User: The target is the transcriptional regulator MraZ from Pseudoroseomonas oryzae, with this sequence: MTRFLGTHVNRLDRKGRVSVPAPFRAELTRAESDELIFVPSHREACIEAYTSRAFDDLVEKLENFDEFSEEREDFAATLYADAHPMRPDSEGRIMMPEALIAHAGLQESVAFIGMGKKFQIWDPEAARQRNSQARARVGEKGLTLPGRGPARPEGGA

The starting design is an 85-residue minibinder: GVSPRAREAYERYRAEFRRMIEEVERELRERGGEMTEEERERRERRLRKLKAYLSALEANYRNNPNEQGARFMKRLFIFLARKAQ

Predicted complex (target, then binder):
């Protein structure tokens, strides 16, 4: 089972090359895969990164959602059409497309953030700010300290 | 540079979408008077999907004019063509 964990910061050079973190490359090797699928996030200024198998699973899930929607939303098709297939070279580097650099506001550094079955790619300062804002929102809402007892992480499921 | 393989794949699948679009347009033109309102709306929705998917194919080609994109474009076409049915 693929496990992308931890935060890793690498340099984005002037040609758009960036190293995929060694631990993440090790996970690709364990999965017997050499392909990543990058998709711009429509919720945040970041890039979502999947193995080919994880991408297929996501598309299948979105297809089921689209099938039950009365709206003309076509999330699966949009996701698939916006995808950028990537293959790390022999040195573990990829060429980051200009469209994705612009979408995530990437500059000279890139944060790779493991999220289990996928990882995200961020401008490091933007990622830090989002983490600070997320912690502030949790504190303000009292999500972990209700009047009756400790909040449980099961709820959103 | 644009990979010749990516260009060839794009032109092939663009032609396939154009044929599908022409088929639906022909059905509406030739059999539209025999269709219920629901049947006509379904075909018009399919036609809009096909046109949107052709645009999506072009956008993906422009973003990935390379060998990885050429291989991926077949996957994209198969997926979109199935969804347009």
């Amino acid at each position: 089972m693929t496990r992308f964990l931890g935060t890793h910061v690498n340099r984005l050079d002037r040609k758009g090359r960036v190293s995929v973190p060694a631990p993440f490359r090790a996970e690709l090797t364990r999965a017997e895969s050499d392909e990543l699928i990058f998709v711009p996030s429509h919720r945040e200024a970041c890039i979502e990164a999947y193995t080919s198998r994880a991408f297929d699973d996501l598309v299948e899930k979105l297809e089921n959602f689209d099938e039950f929607s009365e709206e003309r939303e076509d999330f699966a098709a949009t996701l698939y059409a916006d995808a950028h297939p990537m293959r790390p070279d022999s040195e573990g580097r990829i060429m980051m497309p200009e469209a994705l650099i612009a979408h995530a506001g990437l500059q000279e550094s890139v944060a790779f953030i493991g999220m289990g079955k996928k990882f995200q790619i961020w401008d490091p300062e933007a990622a830090r700010q989002r983490n600070s804002q997320a912690r502030a929102r949790v504190g303000e809402k009292g999500l972990t300290l209700p009047g009756r007892g400790p909040a449980r992480p099961e709820g959103g499921a | 540079g644009v990979s010749p393989r990516a260009r060839e794949a794009y032109e092939r699948y663009r032609a396939e979408f154009r044929r599908m679009i022409e088929e639906v347009e022909r059905e509406l033109r030739e059999r539209g008077g025999e269709m219920t309102e629901e049947e006509r709306e379904r075909r018009e929705r399919r036609l809009r999907k096909l046109k949107a998917y052709l645009s999506a194919l072009e956008a993906n080609y422009r973003n990935n004019p390379n060998e990885q994109g050429a291989r991926f474009m077949k996957r994209l076409f198969i997926f979109l063509a199935r969804k347009a049915q």

How does it sit?

Model: All structures and binding effects here are model predictions, not experimental findings. The binder uses its second and third helices. Its Phe72 lies against target Ile37, Phe55, Tyr80, Ala83 and Pro85, while its Asn60 and Asn64 hydrogen bond to the target backbone. Its Arg75, Arg82 and Lys83 pair with acidic target residues. This design is the initial reference for comparing mutants.

User: What happens with leucine in place of binder Arg45?

Model: Arg45 rests against target Arg72, a like charge. Predicted binding is essentially unchanged, so the reference stays. Leucine makes no steady contact, and any relief from repulsion may be offset by lost packing.

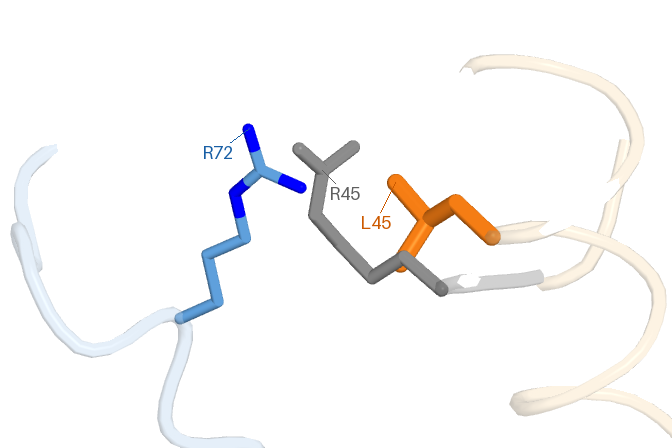
Leucine in place of Arg45 near target Arg72, with the old side chain gray, the new one orange and target residues blue. Throughout, dashed lines are the polar contacts of just the one model drawn; the description keeps to bonds found in a majority of the models.

User: What about isoleucine in place of binder Ala59?

Model: Ala59 has no steady target contact. The mutant is predicted to bind more tightly and becomes the reference. Isoleucine reaches target Ala81, probably adding nonpolar packing that alanine is too short to supply. The pose also shifts, and binder Lys49 gains a salt bridge with target Glu63.

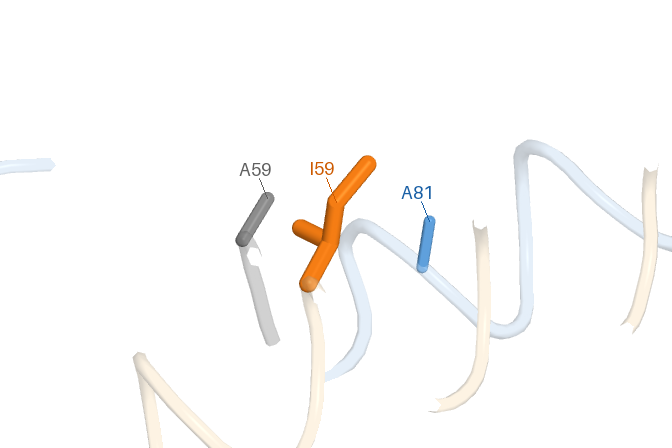
Isoleucine in place of Ala59, with target Ala81.

User: And proline in place of binder Glu37, histidine in place of Arg45 and leucine in place of Phe79?

Model: In the current reference, neither Glu37 nor Arg45 touches the target steadily, while Phe79 lies on target Val59, Glu60, Glu63 and Tyr80. The result is a predicted gain, and all three substitutions carry forward. His45 meets target Phe68 and hydrogen bonds to Glu73, Leu79 settles against target Asp56, Val59 and Glu60, and Pro37 makes no steady contact. The new hydrogen bond or leucine's fit could help, but their effects cannot be separated.

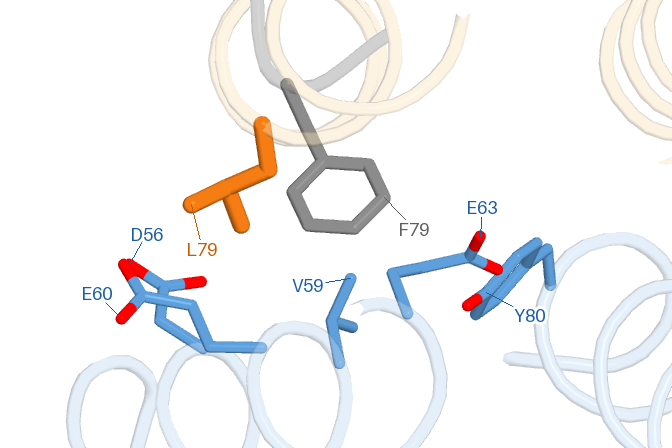
Leucine in place of Phe79, with target Asp56, Val59, Glu60, Glu63 and Tyr80.

User: How about lysine in place of binder Arg12, tryptophan in place of Tyr13 and glutamate in place of Gln68?

Model: Only Gln68 steadily touches the target, at Pro85 and Met86. This mutant is predicted to bind more weakly and is set aside. Glu68 keeps those contacts and adds a salt bridge with target Arg87, while the other two remain off the interface. The contacts do not explain the loss.

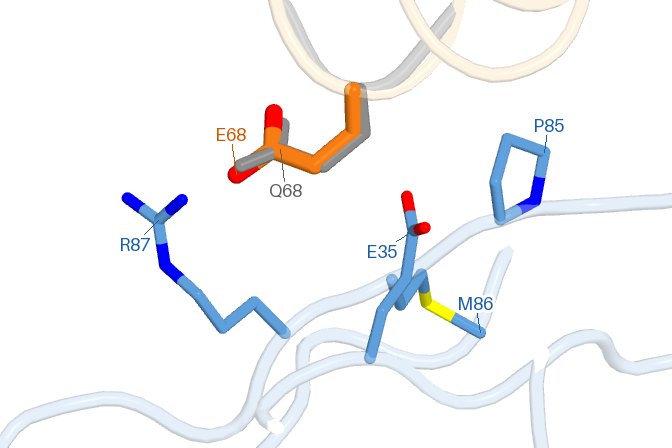
Glutamate in place of Gln68, with target Glu35, Pro85, Met86 and Arg87.

User: What does histidine in place of binder Asn63 do?

Model: Asn63 sits against target His84. The substitution brings a large predicted loss and is not kept. Histidine only grazes target Ala81, and binder Arg71 loses its salt bridge to target Glu35. The bulkier ring probably fits poorly where asparagine does, unsettling contacts farther away.

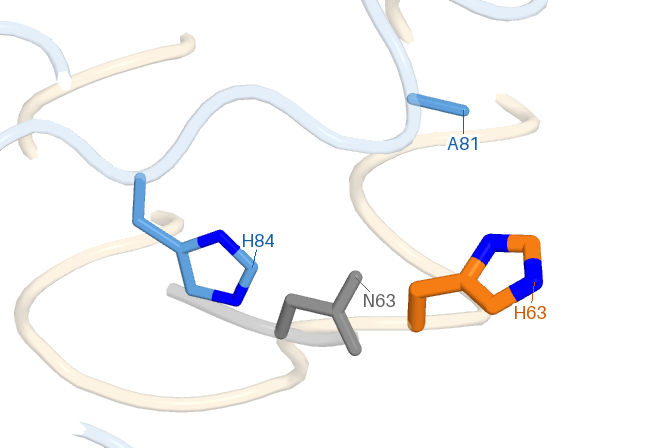
Histidine in place of Asn63, with target Ala81 and His84.

User: What if glutamate in place of binder Gln68 is the only substitution?

Model: Gln68, again, lies on target Pro85 and Met86. Weaker binding is predicted, so glutamine stays. Glutamate retains both contacts and touches target Arg87, here without a salt bridge. Both mutants carrying it fare worse, perhaps because a charge is costly to shield from water beside these nonpolar residues.

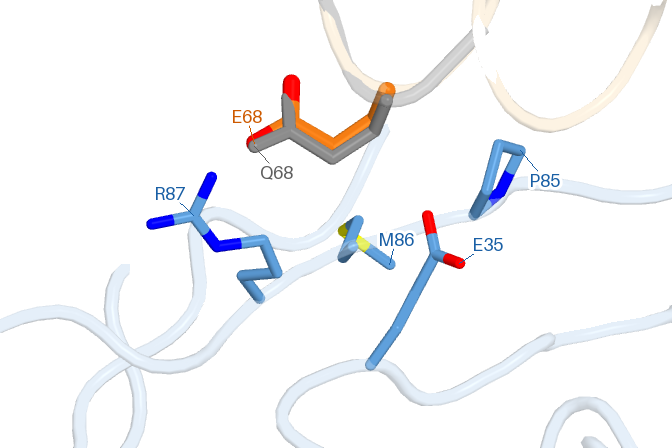
Glutamate in place of Gln68, with target Glu35, Pro85, Met86 and Arg87.

User: Take isoleucine in place of binder Lys49, valine in place of Leu79 and glutamate in place of Lys83.

Model: Both lysines meet target Glu63, Lys49 through a salt bridge, and Lys83 also hydrogen bonds to target Asn64. Leu79 covers target Asp56, Val59 and Glu60. The mutant is predicted to bind far more weakly and is dropped. Ile49 touches target Glu73 instead, Val79 only brushes target Asp56 and Tyr80, and Glu83 sits against target Glu63. Lost charge pairing, repulsion and thinner packing may all contribute.

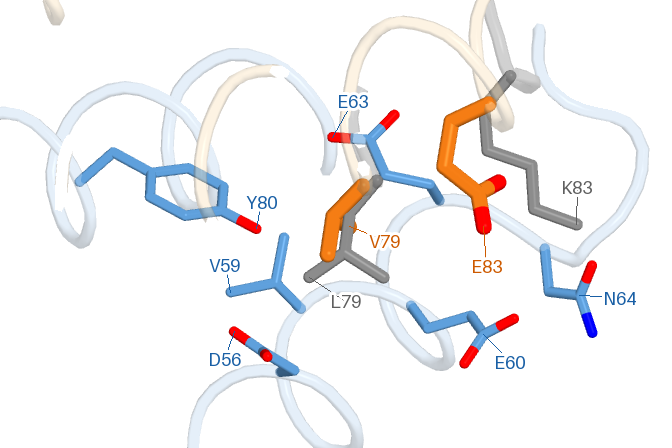
Glutamate in place of Lys83 and valine in place of Leu79, with target Asp56, Val59, Glu60, Glu63, Asn64 and Tyr80.

User: And tryptophan in place of binder Tyr13 by itself?

Model: Tyr13, in the first helix, has no steady target contact. There is a predicted loss, leaving the reference as it is. Tryptophan makes no contact either, yet binder Asn63 and Gln68 lose their packing on target His84 and Met86. The larger ring may disturb how the binder's helices fit together.

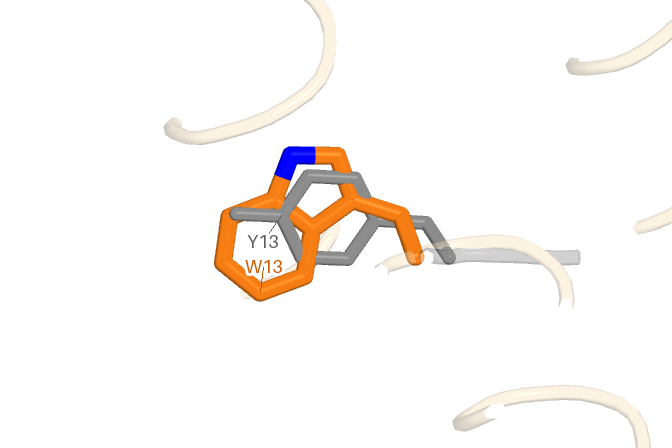
Tryptophan in place of Tyr13, with no target residue close enough to draw.

User: How does valine in place of binder Leu76 fare?

Model: Leu76 leans on target Tyr80. Predicted binding is about the same, and leucine is retained. Valine touches target Phe55 instead, so one nonpolar contact seems to substitute for another.

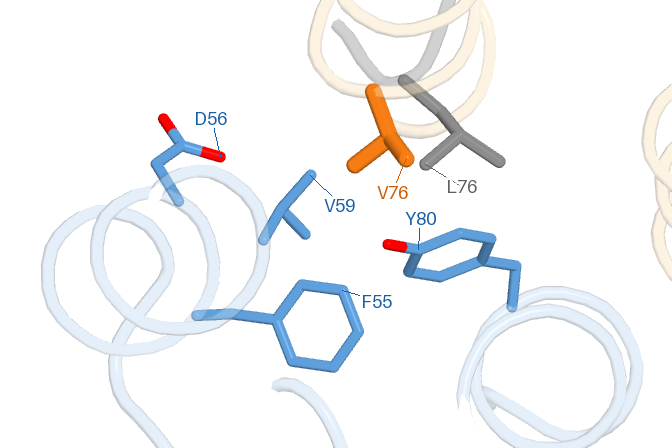
Valine in place of Leu76, with target Phe55, Asp56, Val59 and Tyr80.

User: What about lysine in place of binder Arg46?

Model: Arg46 makes no steady contact with the target. The prediction hardly moves, and the reference stands. Lysine also stays off the interface and keeps the positive charge, which probably explains the indifference.

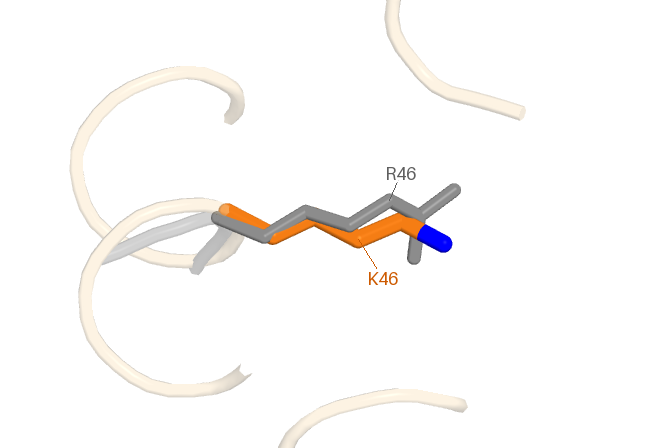
Lysine in place of Arg46, with no target residue close enough to draw.

User: Consider glutamate in place of binder Ala56, glutamine in place of Ile59 and alanine in place of Arg71.

Model: Ala56 nestles against target Tyr80 and Ala81, and Ile59 also touches Ala81. Arg71 pairs with target Glu35, close to the like-charged Arg87. A large predicted loss rules this mutant out. The model cannot place it reliably, so its contacts are unknown. Polar groups on a nonpolar patch and removal of the salt bridge are both plausible causes.

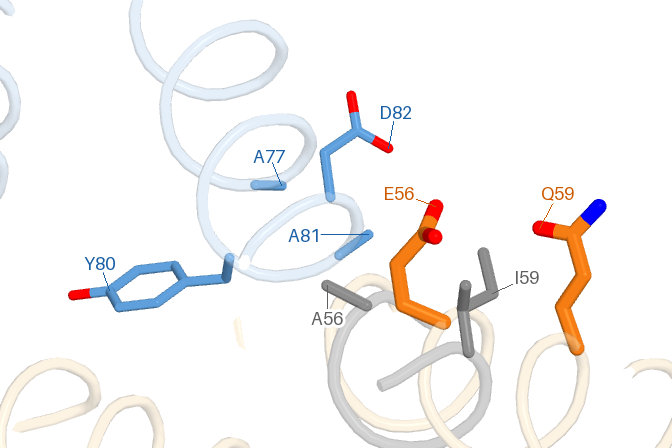
Glutamate in place of Ala56 and glutamine in place of Ile59, with target Ala77, Tyr80, Ala81 and Asp82.

User: What happens with leucine in place of binder Phe72, glutamate in place of Arg75 and glutamine in place of Leu79?

Model: Phe72 fits among target Ile37, Phe55, Ala83 and Pro85. Arg75 forms a salt bridge with target Asp56, and Leu79 lies on target Asp56, Val59 and Glu60. This combination is predicted to bind more weakly and is not adopted. Leu72 touches just target Tyr80, Glu75 has no steady partner, and Gln79 skims target Asp56 and Tyr80. Reduced packing and the reversed charge probably share the blame.

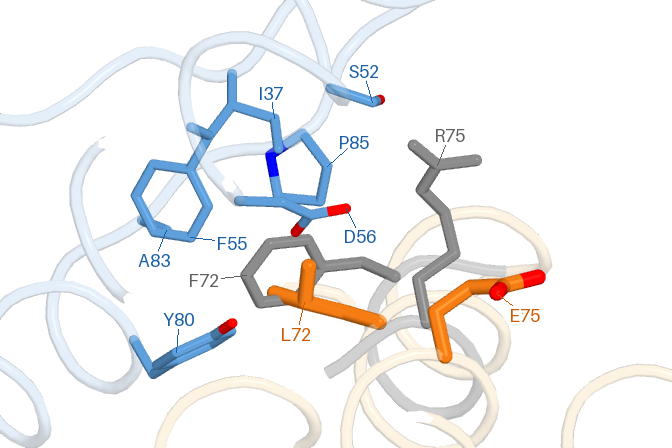
Leucine in place of Phe72 and glutamate in place of Arg75, with target Ile37, Ser52, Phe55, Asp56, Tyr80, Ala83 and Pro85.

User: And threonine in place of binder Arg48, tyrosine in place of Phe72 and valine in place of Lys83?

Model: Arg48 grazes target Phe68, Phe72 occupies the patch around target Ile37 and Phe55, and Lys83 meets target Glu63 and Asn64. Much weaker binding is predicted, so the reference holds. In a different pose, Thr48 has no steady contact, Tyr72 touches target Phe55, Tyr80 and Ala83, and Val83 lies by target Glu70 and Glu73. The added hydroxyl may suit the nonpolar patch poorly, though losing the lysine could matter as much.

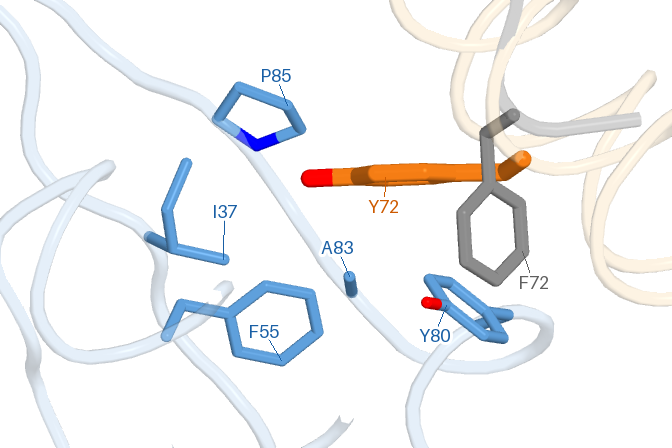
Tyrosine in place of Phe72, with the old binder laid onto the new pose and target Ile37, Phe55, Tyr80, Ala83 and Pro85.

User: How about methionine in place of binder Phe72, glutamine in place of Arg75 and phenylalanine in place of Leu79?

Model: Phe72 sits in that same patch, Arg75 pairs with target Asp56, and Leu79 rests on target Asp56, Val59 and Glu60. The predicted loss is large, and nothing carries forward. The pose shifts: Met72 touches target His84, Gln75 brushes target Glu35 and Pro85, and Phe79 meets target Phe55. Earlier references tolerate Phe79, so the lost ring at 72 and charge at 75 seem likelier causes.

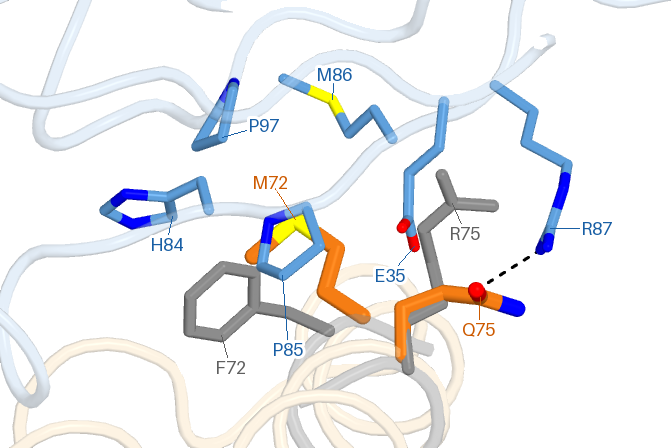
Methionine in place of Phe72 and glutamine in place of Arg75, with the old binder laid onto the new pose and target Glu35, His84, Pro85, Met86, Arg87 and Pro97.

User: What about tryptophan in place of binder Ala56, valine in place of Gly69 and glutamate in place of Phe72?

Model: Ala56 lies against target Tyr80 and Ala81, Gly69 lightly touches target Pro85, and Phe72 fills its nonpolar patch. The mutant is predicted to bind far more weakly and is discarded. No dependable pose emerges. Crowding at 56 and 69, or a charge at 72, could each be responsible.

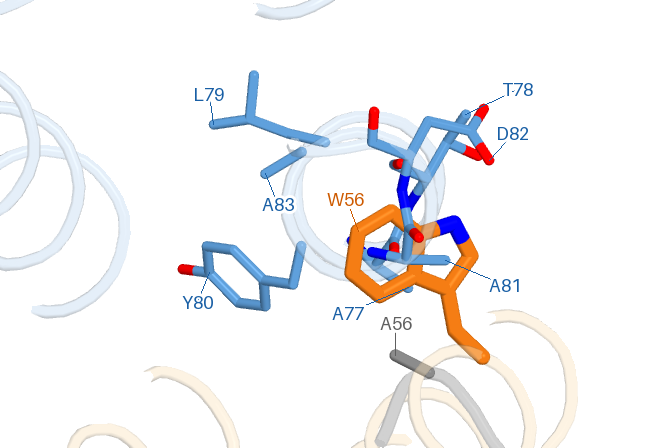
Tryptophan in place of Ala56, with the mutant laid onto the reference pose and target Ala77, Thr78, Leu79, Tyr80, Ala81, Asp82 and Ala83.

User: Which design comes out best, and what does this target want?

Model: The best carries Pro37, His45, Ile59 and Leu79. It has a confidently modelled interface and is predicted to bind far more tightly than the start: GVSPRAREAYERYRAEFRRMIEEVERELRERGGEMTPEERERREHRLRKLKAYLSALEINYRNNPNEQGARFMKRLFILLARKAQ

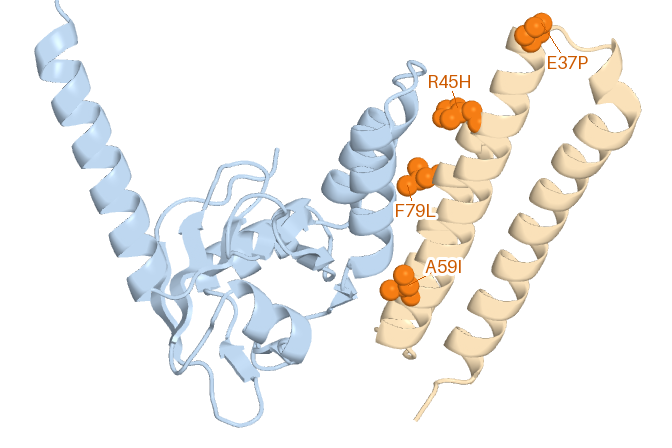
The final complex, with the target pale blue, the binder pale orange and side chains that differ from the start as orange spheres.

The predictions favor a nonpolar center on the binder: Phe72 against target Ile37, Phe55, Ala83 and Pro85, a small Ala56 beside target Tyr80, Ile59 on target Ala81, and Leu79 on target Val59. Binder position 76 accepts leucine or valine.

Around that center, they favor neutral amides at binder positions 63 and 68, with Asn60 and Asn64 bonding to the target backbone. Positive side chains at binder positions 49, 71, 75 and 83 face target Glu63, Glu35 and Asp56, and binder His45 reaches target Glu73.

Single substitutions argue against binder His63, Glu68 and Trp13. Replacing Phe72, enlarging Ala56 or removing those positive charges also looks unfavorable, although that evidence comes only from combined substitutions.